Notebook on a 72-residue minibinder for an endonuclease/exonuclease/phosphatase domain from Rubus argutus

The site on this target posed a mixed chemical problem. Greasy side chains from a helix and a neighboring strand lay beside lysines and an arginine, and two target strands offered backbone groups that could hydrogen-bond with a partner. A binder had to cover the greasy part with side chains of the right size, tolerate the positive charge around it, and keep its own strands aligned with the target's. The target was the endonuclease/exonuclease/phosphatase domain-containing protein of Rubus argutus, a member of a family best known for enzymes that cut phosphate ester bonds.

Target sequence: MKIVTWNVRGLGSKGKRAVIRSMLMGVGADIIILQETKMPEVERSLVSSIWGARFKDWVSIPAIGTSGGVVIIWNTRCVSILESVVGVFSISIKIQGLNGNG

Starting minibinder sequence: MKDLEIVQIIDVPEFGSKLVILPPVATEENPLYIRAVALPDGRSYVEFETKNNYIKISGDGEVEKAESLLNQ

In the starting model, binder V20 and L22 paired backbone to backbone with target T5 and I3, while binder L32, I34, A36 and A38 did the same with target I95, I93, I91 and F89. Binder F15 sat among target W6, V8, K16, V19 and I20. Binder V46 and F48 covered target I33, with F48 also reaching target I3 and T5. Every structure and every ranking here was computed by a prediction model, and none has been tested at the bench. In each round, one or two swaps were made on the baseline, meaning the best-ranked design so far.

The first round combined I21M and A26Q in the binder. The pair ranked level with the baseline, which stayed as it was. Binder I21 had rested against target K2 and V27; M21 kept both and added target V4. At the loop position, A26 had touched target I95 and Q96 and bonded through its backbone to G97, and Q26 held none of this. Methionine is also greasy, so position 21 probably changed little in character, but the pair cannot be separated.

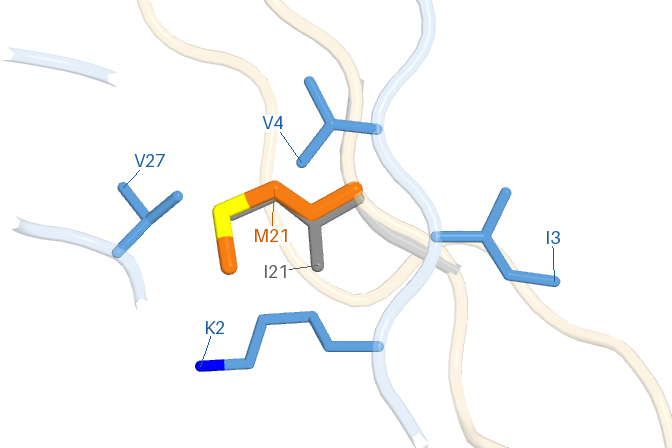
Close-up of I21M, with the old side chain in gray, the new one in orange, and target residues K2, I3, V4 and V27 in blue. Throughout, dashed lines are the polar contacts of just the one model drawn; the text goes by what most predictions agree on, which may be fewer bonds.

Next came A26V with T27V, again on the starting design. This pair ranked worse and was dropped. Binder V26 lost the contacts of A26 with target I95, Q96 and G97 and leaned on target K2 instead. Binder V27 gained a backbone pairing with target I3, where T27 had only grazed target Q96. Valine is bulkier than alanine, which may have disturbed the loop, though the round does not show which swap did the harm.

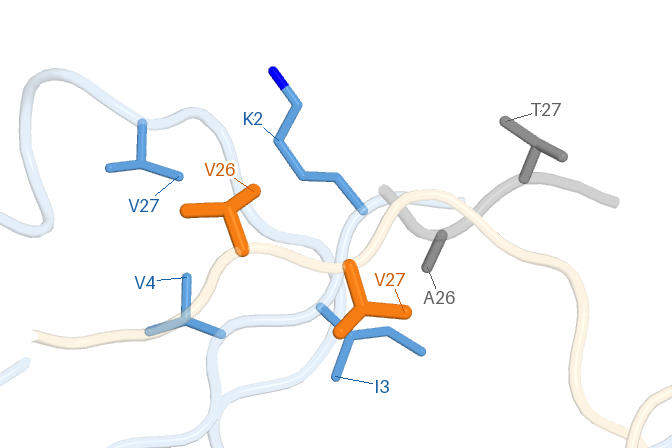
Close-up of A26V and T27V, with the old binder laid onto the new pose and target residues K2, I3, V4 and V27 drawn.

F48D followed as a single swap on a binder strand. It was a poorer predicted binder, so F48 was retained. The phenylalanine had covered target I3, T5 and I33; the aspartate made no lasting contact with the target. Binder I34 also came away from target I33. A small charged side chain is a poor substitute for a large greasy one beside two isoleucines, which likely accounts for the loss.

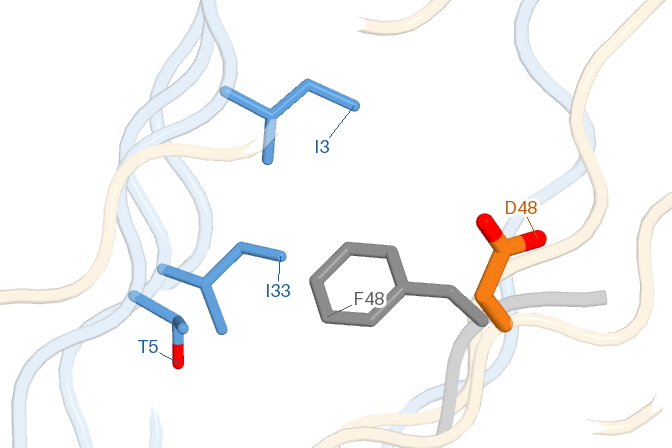
Close-up of F48D beside target residues I3, T5 and I33.

G16A changed a binder residue next to F15. The calculation saw no real difference, and the baseline stood. Binder G16 had used its backbone to hydrogen-bond with target R9, and A16 did the same. The swap added only a methyl group, and the bond did not depend on the side chain, so an even result is easy to accept.

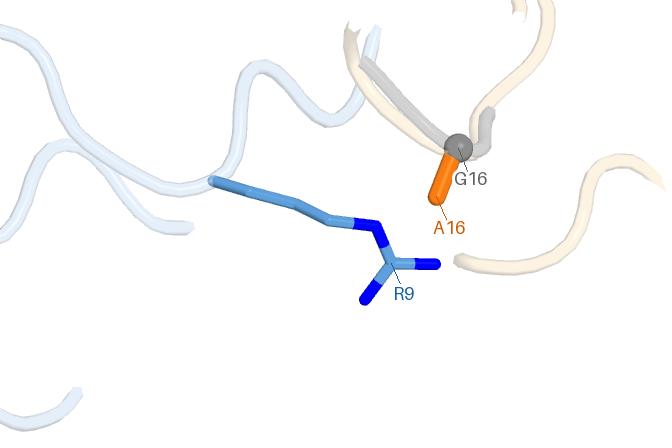
Close-up of G16A, with target residue R9 drawn.

The following round placed P31D in a binder loop. It came out even with the baseline and was not carried forward. Binder P31 had rested on target K94; D31 stayed there and its side chain also hydrogen-bonded to the backbone of target G97. Aspartate's negative charge should suit a lysine. Against that, binder A26 lost its contacts with target I95 and Q96, and binder Y33 lost target K94, so gains and losses may have offset each other.

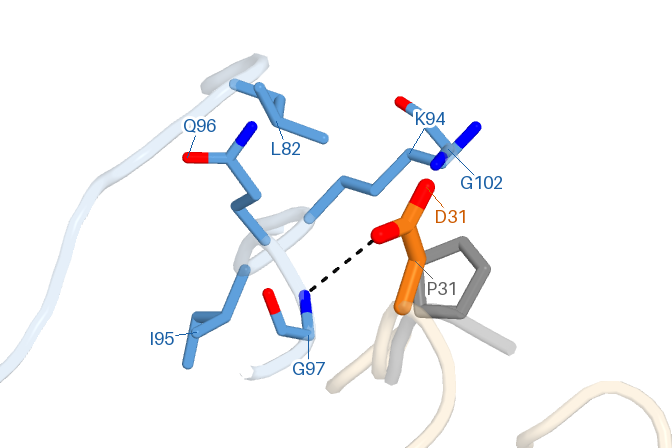
Close-up of P31D, with target residues L82, K94, I95, Q96, G97 and G102 drawn.

At position 21, I21S was then made alone. It finished about level, and I21 remained in the baseline. S21 gave up the contacts with target K2 and V27, as expected for a smaller, polar side chain, and the binder settled differently on the target. Binder V12 and F15 both lost target W6, while binder D3 and E5 formed backbone pairings with target M1 and binder L4 met target I3. Those new contacts may have made up for the lost ones.

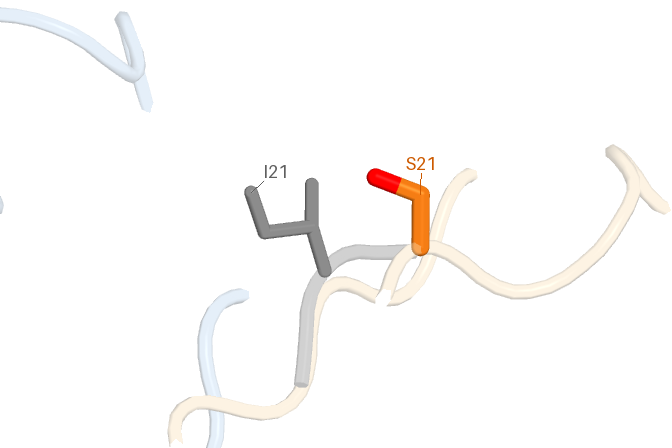
Close-up of I21S, with the old binder laid onto the new pose and no target residue near enough to be drawn.

A26E, another single swap, went into the loop where Q and V had already appeared in pairs. It was a tie, and A26 stayed. E26 lost the backbone bond to target G97 and the contacts with target I95 and Q96. Its neighbors took up some of the work: the side chain of binder T27 bonded to the backbone of target G97, and the backbone of binder E28 bonded to target Q96. The loop apparently had other ways to hold this edge.

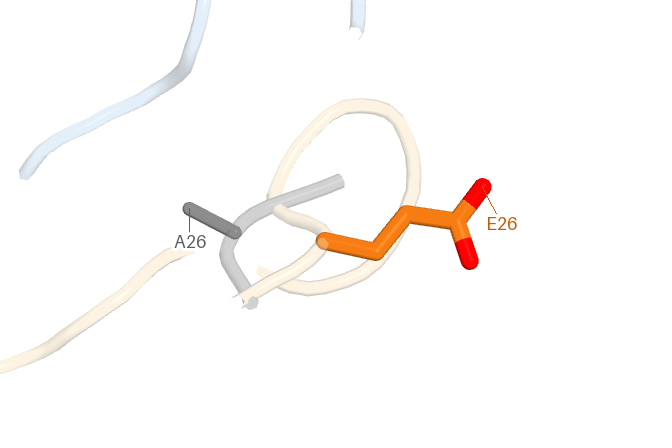
Close-up of A26E, with the old binder laid onto the new pose and no target residue near enough to be drawn.

T27D was made one position along. The ranking did not move in any meaningful way, and the baseline was unchanged. Binder T27 had only brushed target Q96, and D27 did little more, grazing target Q96 and G97. With so slight a contact before and after, even a new negative charge seems to have had little to act on.

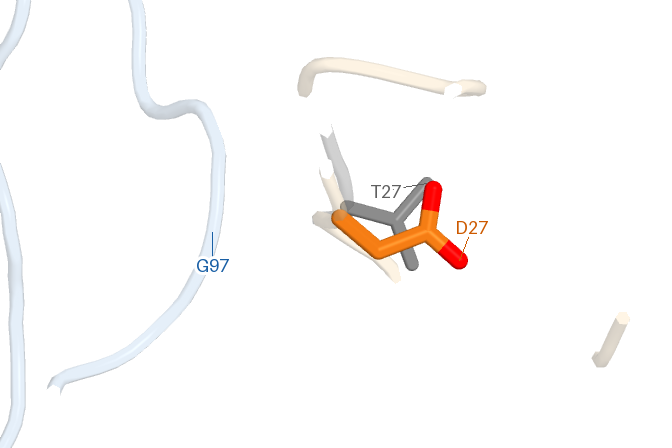
Close-up of T27D near target residue G97.

V12I enlarged a greasy residue on the first binder strand. It matched the baseline without passing it, so V12 was kept. V12 had touched target W6 and M23, whereas I12 kept W6 and lost M23. Binder S44 also lost its contact with target Q35. Both side chains are greasy and similar in shape, which fits the small effect, and the extra carbon brought no new contact.

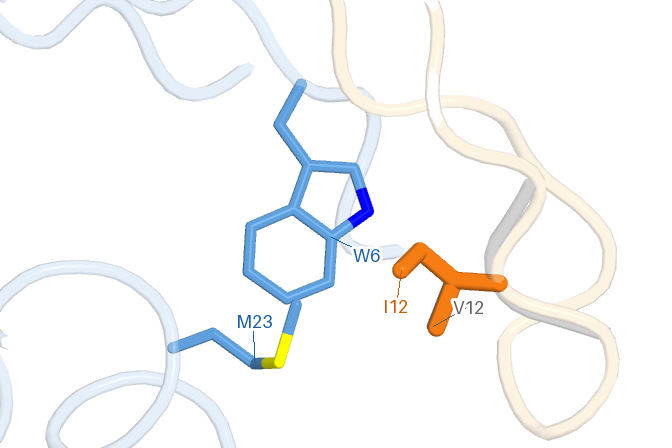
Close-up of V12I, with target residues W6 and M23 drawn.

Y33F removed a single hydroxyl group from a binder strand. It ranked better and became the new baseline, so every later round carried F33. Both side chains rested on target K94, and no other contact was seen to change. The contacts therefore do not explain the gain. One possible reason is that the tyrosine hydroxyl had no recorded partner on the target, so the ring was retained and an idle polar group was lost.

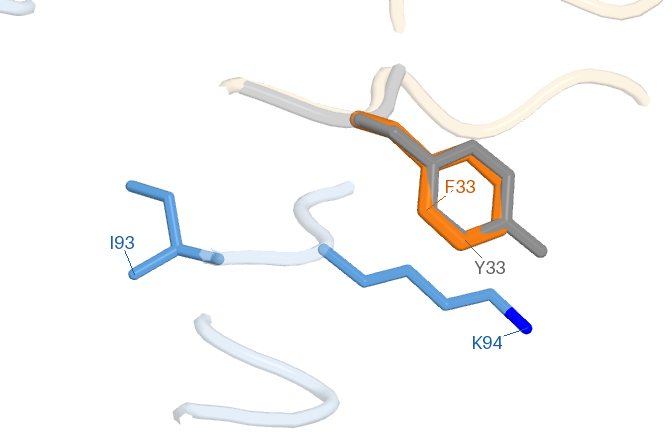
Close-up of Y33F, with target residues I93 and K94 drawn.

On the F33 baseline, I21P and A26S were made together. The pair was disfavored by the calculation and went no further. P21 lost target K2 and V27, and S26 lost target I95, Q96 and G97. The binder shifted much as it had with I21S, with D3 and E5 pairing with target M1, and F15 let go of target W6 and V8. As I21S had ranked level, the shift alone does not account for the loss. Proline's rigid backbone, which lacks an NH, may have hurt the strand, but A26S was present too.

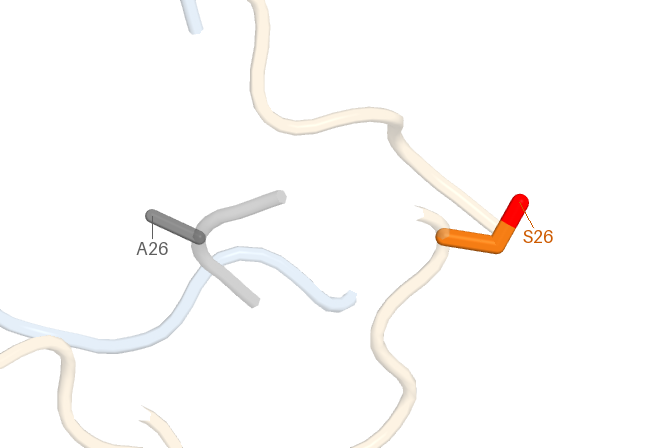
Close-up of A26S, with the old binder laid onto the new pose and no target residue near enough to be drawn.

P23E and R35L came next, also as a pair. Together they gave a predicted gain, and both entered the baseline. Binder P23 had just met target M1, and E23 lightly touched target M1 and K2, where its negative charge may suit the lysine. Binder R35 had skirted target I91 and S92; L35 stayed near them and reached S90, without an arginine's charge. All these contacts were slight, and nothing here shows how the gain was divided.

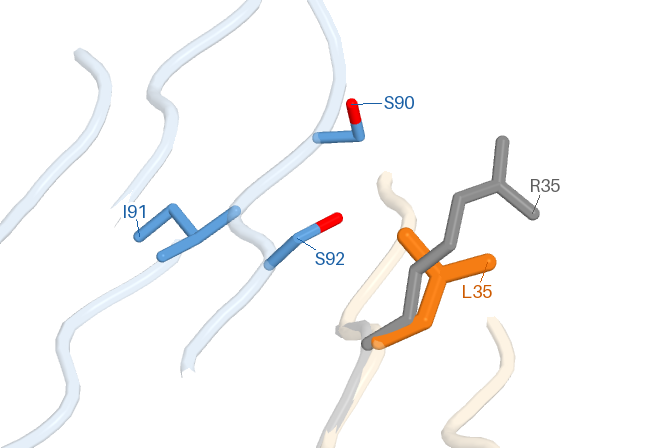
Close-up of R35L, with target residues S90, I91 and S92 drawn.

L32Q altered a central binder strand residue. It ranked far worse, and L32 was restored. L32 had paired through its backbone with target I95 and covered that residue with its side chain. Q32 kept neither in full, only skimming target K94 and I95. Glutamine is close to leucine in size but polar, so the probable cause is a polar group placed against an isoleucine, with the strand pairing lost as well.

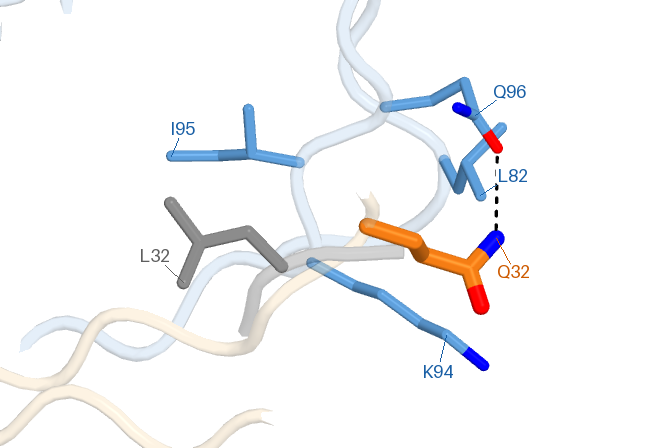
Close-up of L32Q, with the old binder laid onto the new pose and target residues L82, K94, I95 and Q96 drawn.

Position 33 was revisited with F33W. The larger ring was neither favored nor disfavored, and F33 stayed in the baseline. W33 still lay on target K94 and also reached target E83 and I93, while binder I57 lost its contact with target T5. An aromatic ring, which can sit well beside a positive charge, was present either way, and that may be why the extra surface changed so little.

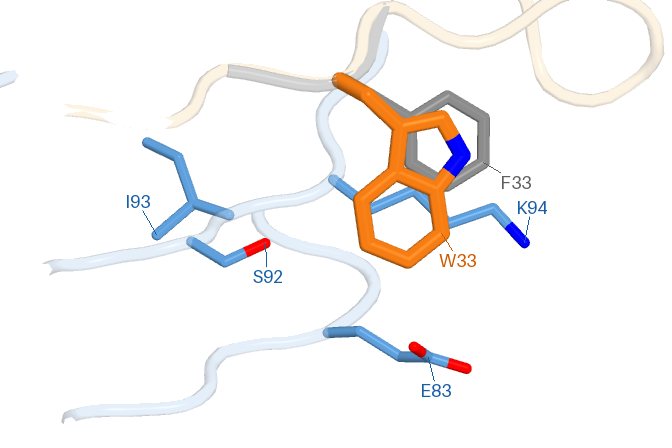
Close-up of F33W, with target residues E83, S92, I93 and K94 drawn.

L32M returned to the position of L32Q with a different side chain. This one held level with the baseline, though it did not replace it. M32 kept the backbone pairing and the side-chain contact with target I95 and added target I3; binder V12 lost target M23. Methionine is greasy and about as long as glutamine, so the contrast between the two suggests that polarity, more than length, was the trouble at position 32.

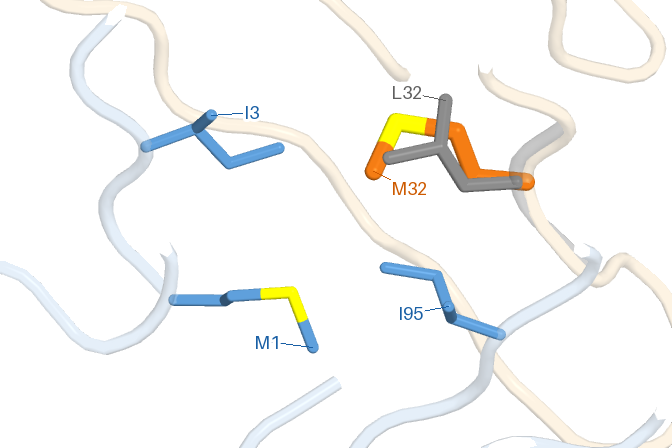
Close-up of L32M, with target residues M1, I3 and I95 drawn.

V46R put a long, positively charged side chain on a binder strand. The design fell far down the ranking, and V46 was kept. V46 had covered target I33 and Q35, and R46 held neither. The whole binder also moved: L32 lost its backbone pairing with target I95, and P31 lost target K94. Arginine's size and charge probably did not suit the place where a compact, greasy valine had met an isoleucine.

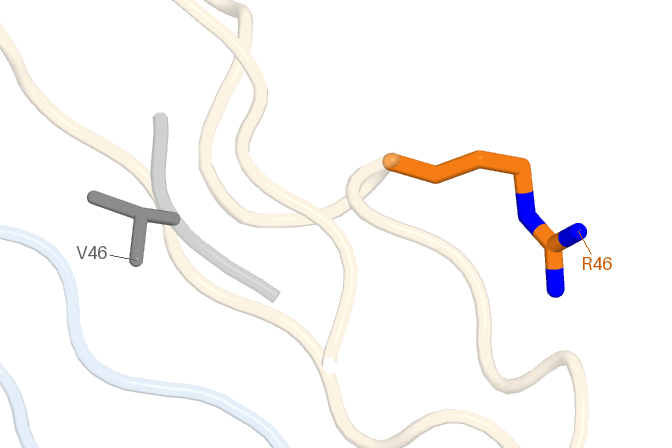
Close-up of V46R, with the old binder laid onto the new pose and no target residue near enough to be drawn.

F15S and F48V shrank two large binder side chains at once. The pair was a far poorer predicted binder and was discarded. S15 kept the backbone bond to target R9 but lost target W6, V8, K16, V19 and I20. V48 only skimmed target I3, losing T5 and I33. Both swaps removed greasy surface, which likely explains the drop. The round cannot divide the blame, although F48D had already done harm alone.

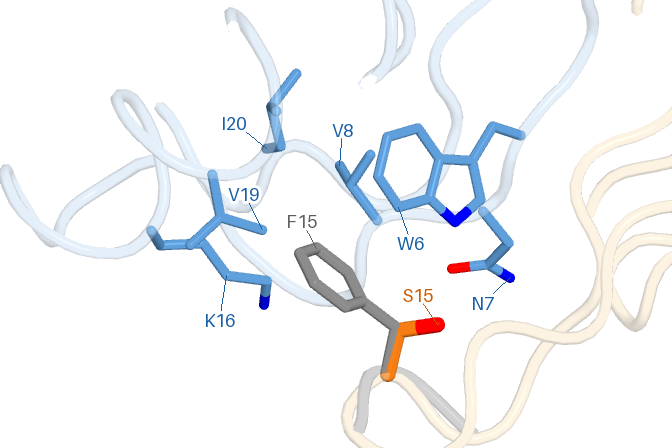
Close-up of F15S, with target residues W6, N7, V8, K16, V19 and I20 drawn.

E23D and A38S were small swaps made together. The pair ranked on a par with the baseline, which did not change. The side chain of D23 hydrogen-bonded to the backbone of target M1, while E23 had only touched M1 and K2 lightly. S38 kept the backbone pairing of A38 with target F89. Aspartate preserved the negative charge, and serine is only slightly larger than alanine, so a modest effect is plausible.

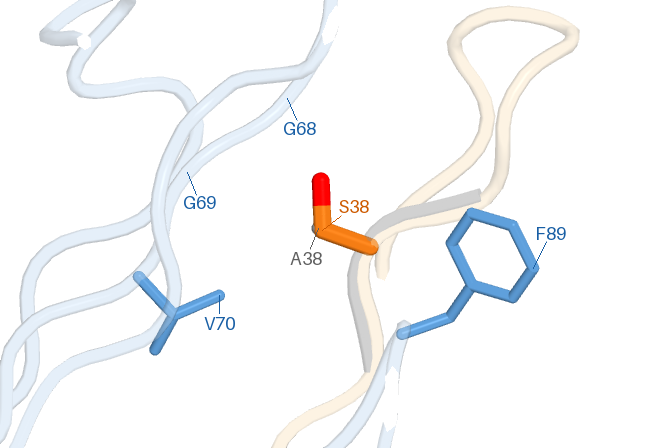
Close-up of A38S, with target residues G68, G69, V70 and F89 drawn.

A26I and F33L were then made as a pair. They ranked worse, leaving the baseline with A26 and F33. By this point A26 was bonding through its backbone to target G97 and G102; I26 lost both bonds and spread over target M1, I95 and Q96. L33 still touched target K94, but without an aromatic ring. Either the bulk at 26 or the missing ring at 33 could be responsible, and the two were not separated.

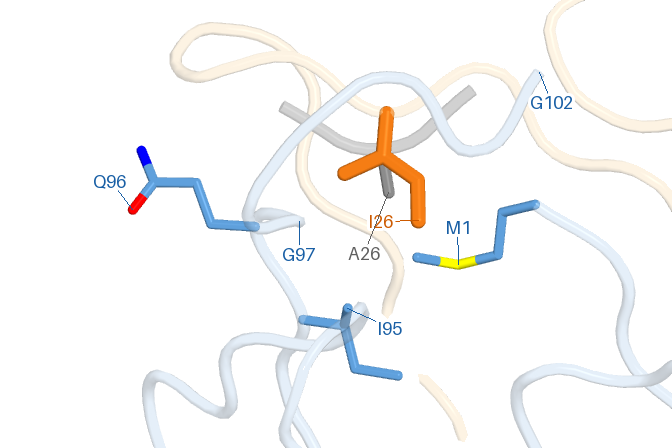
Close-up of A26I, with target residues M1, I95, Q96, G97 and G102 drawn.

The overall best was thus the design carrying Y33F, P23E and R35L, a far better predicted binder than the starting one.

Final sequence: MKDLEIVQIIDVPEFGSKLVILEPVATEENPLFILAVALPDGRSYVEFETKNNYIKISGDGEVEKAESLLNQ

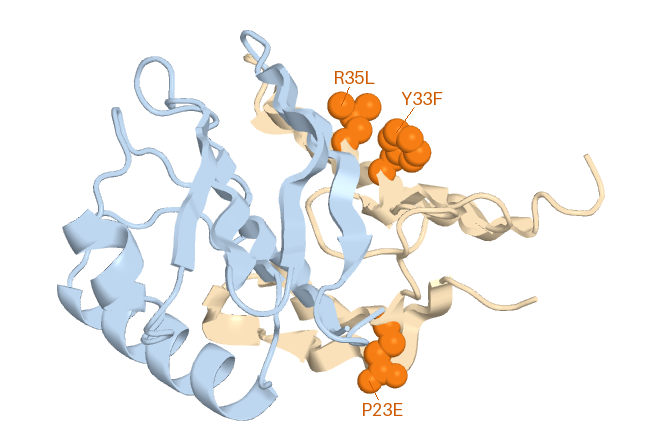
The whole final complex, with the target in pale blue, the binder in pale orange, and the side chains that differ from the start as orange spheres.

Taken together, the predictions favored a binder that keeps greasy side chains on the greasy part of this target. Position 32, over target I95, accepted leucine or methionine and suffered badly with glutamine. Position 46, over target I33 and Q35, called for something compact and greasy like valine; arginine was strongly disfavored. Position 48, over target I3, T5 and I33, favored phenylalanine over aspartate. F15, among target W6, V8, K16, V19 and I20, looks worth keeping as a large aromatic, but its loss was only seen alongside F48V.

Beside target K94, position 33 favored an aromatic ring: phenylalanine ranked above tyrosine, tryptophan matched phenylalanine, and leucine was seen only in a losing pair. Near target M1 and K2, an acidic residue at 23 is a reasonable choice, as is leucine at 35 by target S90, I91 and S92, though their gain was shared.

Other places were forgiving. Position 12 took valine or isoleucine, position 16 glycine or alanine, and aspartate was tolerated at 27 and 31. Position 21 tolerated serine, and methionine in a level pair, but proline there is a risk. At 26, glutamate was harmless, while valine, serine and isoleucine all appeared in losing pairs, so alanine remains the cautious choice. Above all, the predictions advise against putting polar or charged side chains at 32, 46 or 48, where the binder's strands cover target isoleucines.